# An antibody against a DUF1801 domain-containing protein

A tryptophan sits on a loop of our target, just past the end of a strand, and both antibody chains reach toward it. The target is a DUF1801 domain-containing protein from Methanobacteriales, and the binder is an antibody Fv.

Target sequence: MAERVKLDEYLGDYPRDIQILSRKLRDLILDIEPEFDEVIRWNNLTYGRGKMLMAIVIHKKHLNLEFANGRSLVESGFPLEGTGKNLRHLKILTEPDLESDLLRKIIKKIHRNRFK

Starting Fv: VH: DVQLQESGPSLVKPSQTLSLTCSVTGDSVSLGYWSWIRKFPGNRLEYMGFVDLDGDTFYNPSLKSRISITRDTSKNQYYLDLNSVTTEDTATYYCANEEGDYWGQGTLVTVSA VL: DIVLTQSPATLSVTPGNSVSLSCRASQSILKALHWYQQKSHESPRLLIKYSTRLESGIPSRFSGSGSGTDFTLSINSVETEDFGMYFCQQLFSKAETFGGGTKLEIK

In silico complex, binder last:
């Protein structure tokens, strides 16, 4: 089992709704990809195998789930946000956003591709 | 297999700009984060900054006004420019990948009149 | 800046003995710490990622531990090729920093 971040230590100063969203999003990622490494890098919860593949980026009132190969995901038909050349994200505002089939499909796509 | 290699001048005069190239093979500069690190005489390492997969940069605050990191994805290269150098910038300069498992050989740059 | 303090500055050891090298952070960095070895005229070589994760191709006599502010690199049964400099690096902040290094030398 890959070593896990102590979320209470990391999240302790954030608002309660952000903490709830962060825990649920993290649980979803690891349910789909239990083999992902989970680390704190650049003060973000970061997931991948060898390279950073996605990160939970906390904002004041929402989360962004950022994808390192986001341009490739958009080219595959996923409706991601972002203006960078490669980085894209999904915005997570509320708990219903976590129930999205889109979110699960993206995470599973990254699993099957590993990189690209 | 990933390989990084630094190139550029070994001698730079004070007040000039130090310019180095990192050539990358076996991986794409358009993916991941690409760093510059330097080692001073006396074995002190300093993280200088990175360019990310969008071409955005982060610079060590101690170098912020003097440093520029850029890339050319068509050549699979990224670059360091350090302006207004002094003898205190004499160091071995390294390029490195995101996780630090691949480093260039290092290139010694001496700043001297 | 997050300051990493490595101790001792120099460690003399007879081959076959075991050693521990210390890295202490000025604030909690959780497990966002790498260990490197650097021999004379060589580039740094990654040994340990994220405090405890042995890099592929690194001998199992190397191990890492710690979380928060106190970190240790252990070398069981030091071999002659292990002599050189050892550095820790924090990746908790984008303003990444290195420790001052520990020189491991033959006694």

All structures here are predicted by computer, and every outcome is calculated from their interfaces rather than measured. Binder residues are marked HC (heavy chain) or LC (light chain) and numbered sequentially along each chain; unmarked residues belong to the target. Our tryptophan is W42, following the strand D37–R41. Each variant is compared with the parent sequence, the best design up to that point.

## Around the strand and its tryptophan

Q: Would the HC S30->Q / LC A32->F variant be predicted to bind less well than the parent sequence?

A: Yes, far less well. HC S30 in CDR-H1 grazes N86, and LC A32 in CDR-L1 grazes I40. The variant cannot be placed reliably on the target. A phenyl ring may be too bulky beside the strand, though either mutation could be responsible.

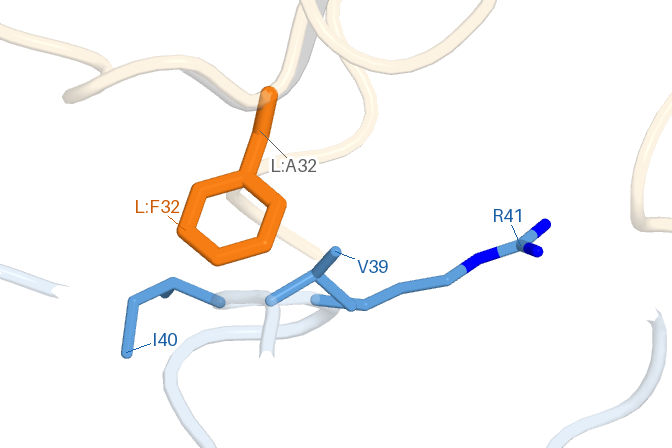
LC A32->F overlaid on the parent's pose near V39, I40 and R41, with the old side chain gray, the new one orange and target residues blue. Here and below, any dashes link polar atoms that lie close in one sampled model; the discussion ignores those that don't recur across predictions.

Q: Does HC F50->D / LC T52->A enhance predicted binding?

A: No, it reduces it sharply, and no dependable complex emerges. HC F50 in CDR-H2 lies against W42, while LC T52 in CDR-L2 hydrogen-bonds to E3. Aspartate would bring a charge up to the indole ring, and alanine has no hydroxyl to offer. Both are plausible costs.

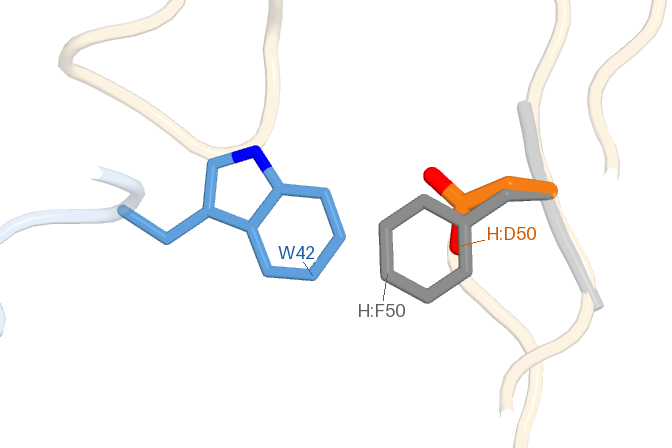
HC F50->D overlaid on the parent's pose beside W42.

Q: Is HC E99->G / LC Y50->V likely to strengthen binding?

A: No, it probably weakens it greatly. HC E99 in CDR-H3 forms a salt bridge with R41, and LC Y50 in CDR-L2 covers V39. Glycine cannot make that bridge and valine has less reach, which may explain why the binding position becomes uncertain.

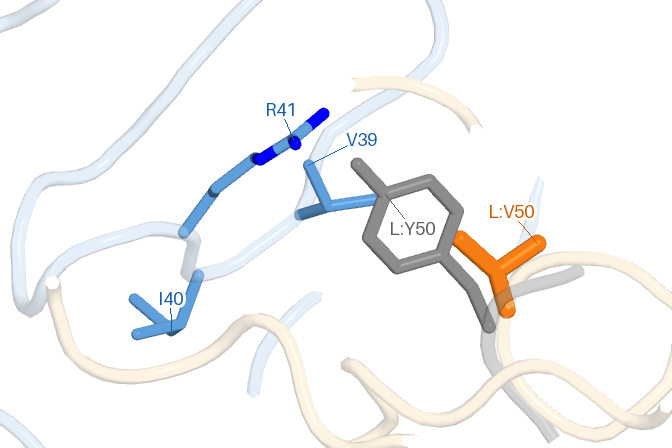
LC Y50->V overlaid on the parent's pose near V39, I40 and R41.

Q: Would HC S30->N / LC F92->K be a predicted gain or loss for binding?

A: A gain. Where serine only brushed N86, HC N30 hydrogen-bonds to it through both side chain and backbone. In CDR-L3, LC K92 keeps the phenylalanine's contact with I40 and its backbone bonds to W42 and N43, but trades resting against N43 for a further hydrogen bond to it. Polar partners seem to suit both loop asparagines. Both mutations enter the parent sequence.

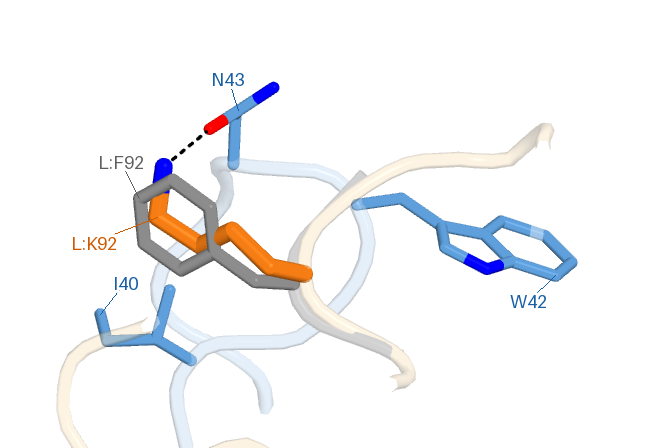
LC F92->K with I40, W42 and N43.

Q: Would HC Y33->F / LC R53->T be expected to bind less well than the parent sequence?

A: Yes, less well. In CDR-H1, HC F33 touches W42 and M52 just as the tyrosine did. In CDR-L2, LC R53 hydrogen-bonded to the backbone of E3 and E38, whereas the short threonine makes no lasting contact. That loss is the likelier cause, and new contacts from HC E98 to R41 and W42 do not make up for it.

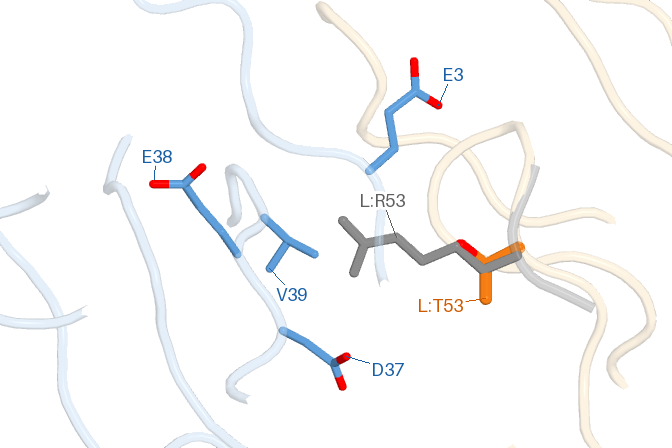
LC R53->T with E3, D37, E38 and V39.

## The G84–L87 loop and the edge of the strand

Q: Does HC N30->R / HC F50->N / LC Y50->L enhance binding in the model?

A: No, it reduces it severely, leaving no trustworthy placement. The mutations replace the asparagine bonded to N86 and the rings against W42 and V39. Arginine would also bring positive charge near K85, but we cannot separate these effects.

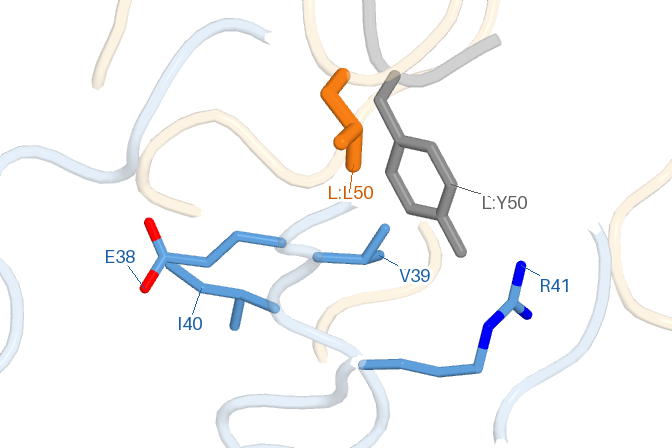
LC Y50->L with E38, V39, I40 and R41.

Q: Is HC D54->N / LC K31->V likely to strengthen binding?

A: No, it probably weakens it greatly, and the model settles on no arrangement. HC D54 in CDR-H2 nestles against G84 and L87 and hydrogen-bonds to the backbone of K85, N86 and L87. A carboxylate suits such a run of backbone NH groups, and neutral asparagine may be a poor substitute. In CDR-L1, valine also removes the salt bridge from LC K31 to E3.

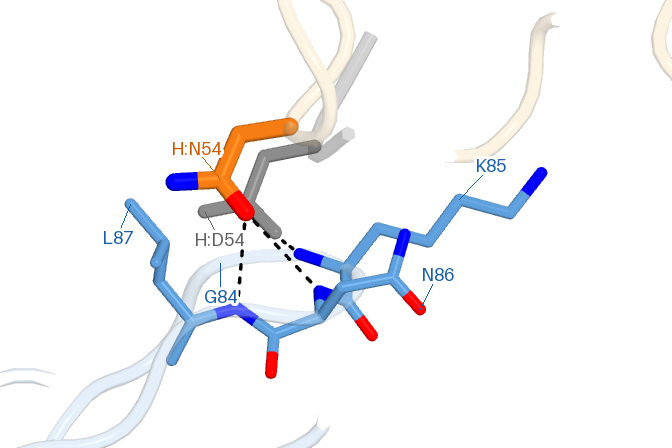
HC D54->N with G84, K85, N86 and L87.

Q: Would LC A32->S be a gain or a loss for computed binding?

A: A gain, and this time we can credit a single mutation. Alanine hardly reached I40, but serine hydrogen-bonds to its backbone. A small hydroxyl apparently satisfies the strand's edge without crowding it. LC S32 is carried forward.

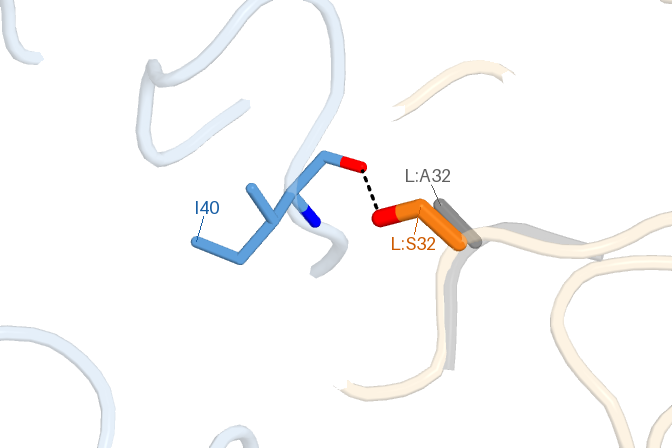
LC A32->S beside I40.

## CDR-L3 and the pocket around R41 and W42

Q: Would HC F50->N / LC L91->M be predicted to bind less well than the parent sequence?

A: No, about as well. HC N50 still touches W42. LC M91 in CDR-L3, like leucine, rests on R41 and bonds backbone to backbone with W42, and HC L53 gains contact with L87. So HC position 50 need not be aromatic, at least in this pairing. The parent sequence stays unchanged.

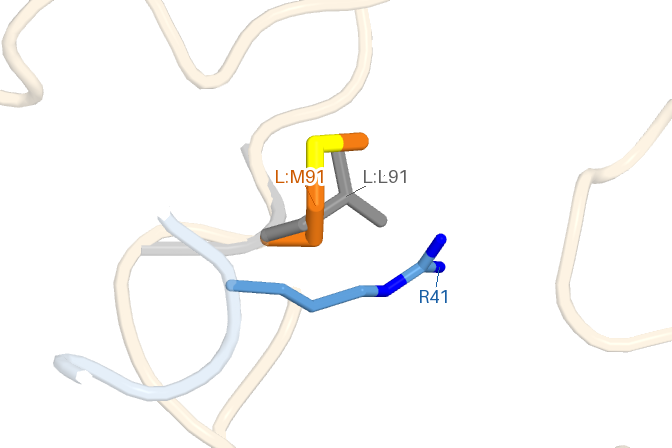
LC L91->M beside R41.

Q: Does HC Y33->F / LC L91->F enhance predicted binding?

A: Yes, it does. LC F91 keeps the contacts with R41 and W42 and extends to V39, while HC F33 touches M52 as well as W42. Elsewhere, HC L53 meets L87, HC T73 bonds to K85, and HC E98 swaps a backbone bond to R41 for a salt bridge; LC R53 loses its bonds to the target backbone. Broader hydrophobic cover of the strand may drive the improvement, though neither mutation is tested alone. Both are kept.

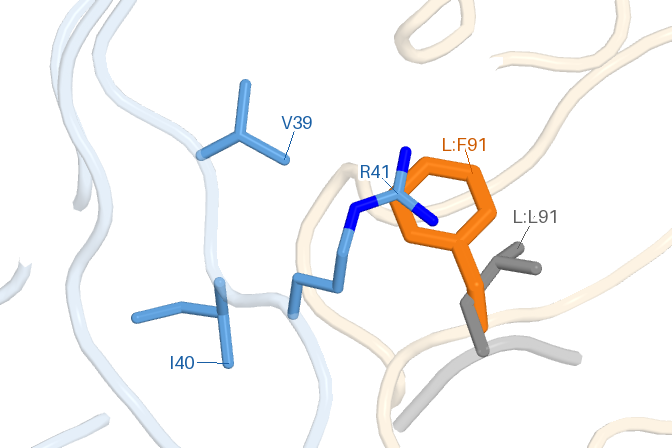
LC L91->F with V39, I40 and R41.

Q: Is HC D54->G / LC F91->Y likely to strengthen binding?

A: No, it probably weakens it a great deal. HC G54 only skims K85 and N86, without the aspartate's hydrogen bonds, and HC N30 loses a bond to K85. LC Y91 retains the phenylalanine's contacts, while R41 exchanges a salt bridge with HC E98 for one with LC E96. The released loop is the clearest suspect, although the added hydroxyl may contribute.

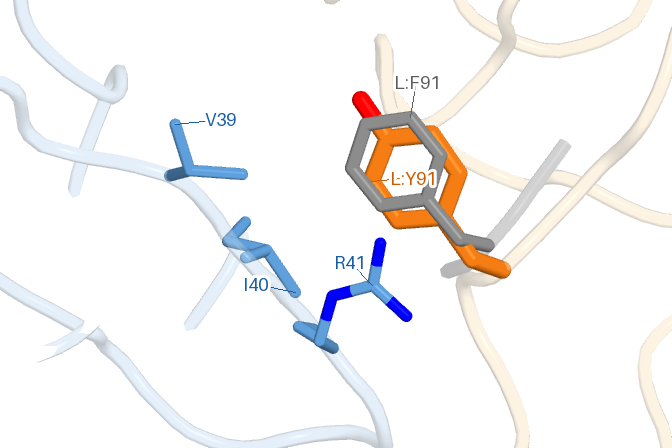
LC F91->Y with V39, I40 and R41.

Q: Would HC F50->V / HC E98->R / LC Y50->D be a predicted gain or loss?

A: Neither one. HC V50 still meets W42, and LC D50 keeps V39 but loses D37, which LC R53 now leans on. In CDR-H3, HC E98 had a salt bridge to R41 and a hydrogen bond to W42; arginine instead lies against both, putting like charges together. The contacts do not explain why this costs so little. None of these mutations is kept.

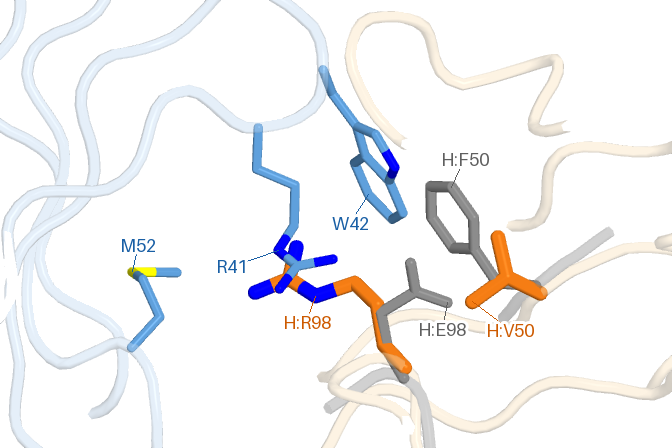
HC E98->R / HC F50->V with R41, W42 and M52.

## CDR-L1, CDR-L2 and the target's N-terminal region

Q: Would HC N30->D / LC S32->R / LC S93->Y be expected to bind less well than the parent sequence?

A: Yes, much less well, with no credible bound structure. HC N30 bonded to K85 and N86, LC S32 bonded to the I40 backbone, and LC S93 in CDR-L3 lightly touched W42 and N43. Arginine at LC 32, like phenylalanine earlier, may simply be too large, but both came with other mutations.

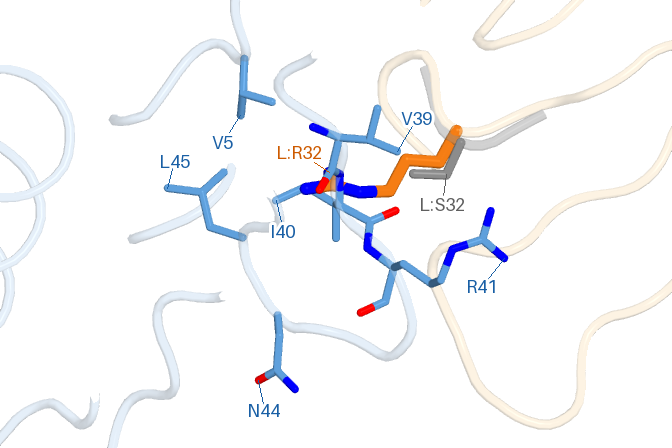
LC S32->R overlaid on the parent's pose among V5, V39, I40, R41, N44 and L45.

Q: Does HC F50->S / LC L30->F / LC Y50->K enhance modelled binding?

A: No, it reduces it greatly. Yet HC S50 still touches W42, and LC F30 in CDR-L1 matches leucine's contacts with I40 and the helix residues E9 and Y10. LC K50 keeps V39 and turns its contact with D37 into a salt bridge. HC T73 loses its bond to K85, but the contacts do not account for so large a drop.

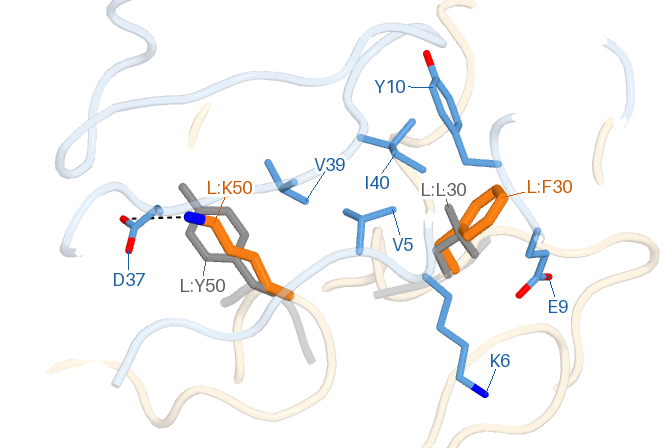
LC L30->F / LC Y50->K with V5, K6, E9, Y10, D37, V39 and I40.

Q: Is LC L30->Y / LC K31->N / LC R53->K likely to strengthen binding?

A: Yes, likely. LC Y30 covers the same patch as leucine. LC N31 gives up the salt bridge to E3, instead touching V39 and hydrogen-bonding to the backbone of E38 and I40. LC K53 preserves the arginine's salt bridge to D37 and also lies against M1 and A2, while LC Y50 reaches A2 and LC T52 engages E3. A closer fit to the strand and N-terminus seems to outweigh contacts lost at K85, W42 and I40. All three are carried forward.

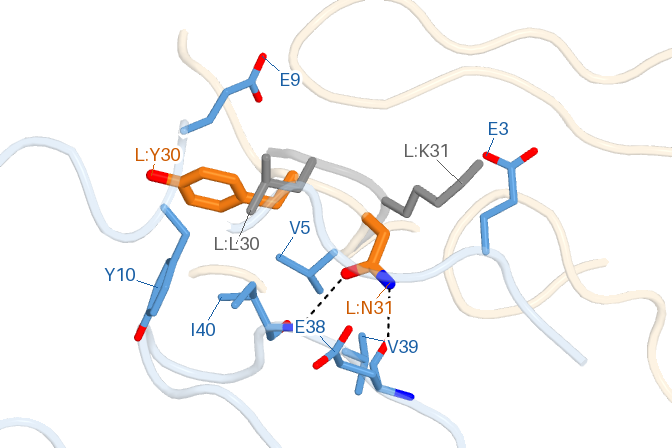
LC L30->Y / LC K31->N with E3, V5, E9, Y10, E38, V39 and I40.

## CDR-H2 and CDR-L3

Q: Would HC D54->G / LC S93->T be a gain or a loss for predicted binding?

A: A loss. LC T93 stays as loosely associated with W42 and N43 as serine was. HC G54 merely brushes K85, giving up the aspartate's hold on the G84–L87 loop, so the missing carboxylate is again the probable cause.

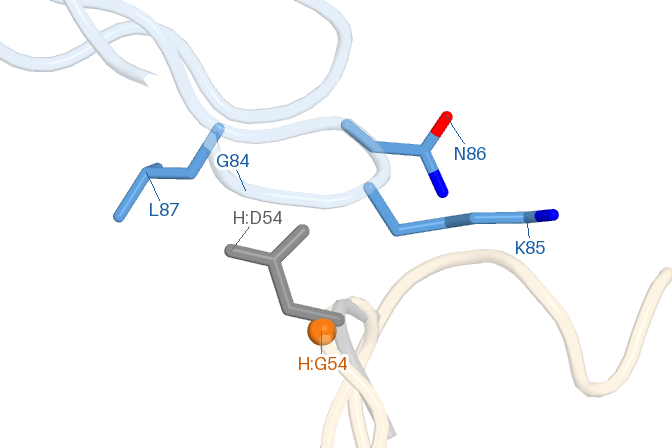
HC D54->G with G84, K85, N86 and L87.

## What this target wants

The best design carries HC S30->N / HC Y33->F / LC L30->Y / LC K31->N / LC A32->S / LC R53->K / LC L91->F / LC F92->K. It is predicted to bind far better than the starting Fv, with a confidently modelled interface.

Its sequence: VH: DVQLQESGPSLVKPSQTLSLTCSVTGDSVNLGFWSWIRKFPGNRLEYMGFVDLDGDTFYNPSLKSRISITRDTSKNQYYLDLNSVTTEDTATYYCANEEGDYWGQGTLVTVSA VL: DIVLTQSPATLSVTPGNSVSLSCRASQSIYNSLHWYQQKSHESPRLLIKYSTKLESGIPSRFSGSGSGTDFTLSINSVETEDFGMYFCQQFKSKAETFGGGTKLEIK

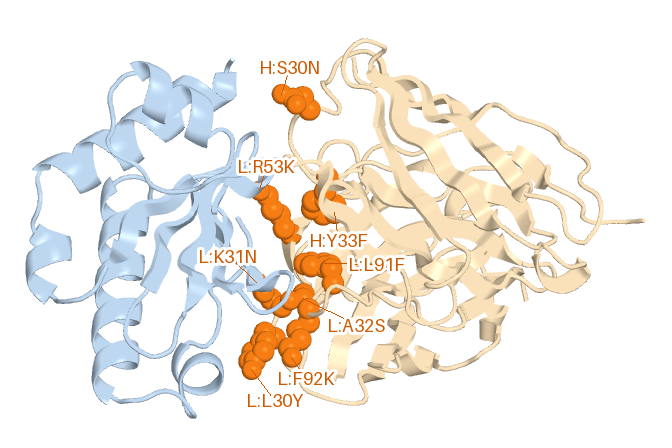
The whole final complex, with the target pale blue, the binder pale orange and side chains that differ from the start as orange spheres.

The predictions favor small polar side chains that hydrogen-bond to the target's backbone: serine at LC 32 and asparagine at LC 31 along the strand, and aspartate at HC 54 in the G84–L87 loop, supported by HC N30. Only the serine's benefit is isolated.

They also favor aromatic cover, with HC F33 on W42, LC F91 over V39 and R41, LC Y50 on V39, and LC Y30 against E9, Y10 and I40. CDR-L3 pairs its backbone with W42 and N43, and LC K92 adds a polar contact. Opposite charges meet at HC E99 with R41, HC D27 with K51, and LC K53 with D37. HC 50 and HC 98 appear more tolerant.

The predictions argue against replacing HC D54, putting bulk at LC 32, shortening LC 53 to threonine or removing the acid at HC 99, although each of these warnings comes from variants with more than one mutation.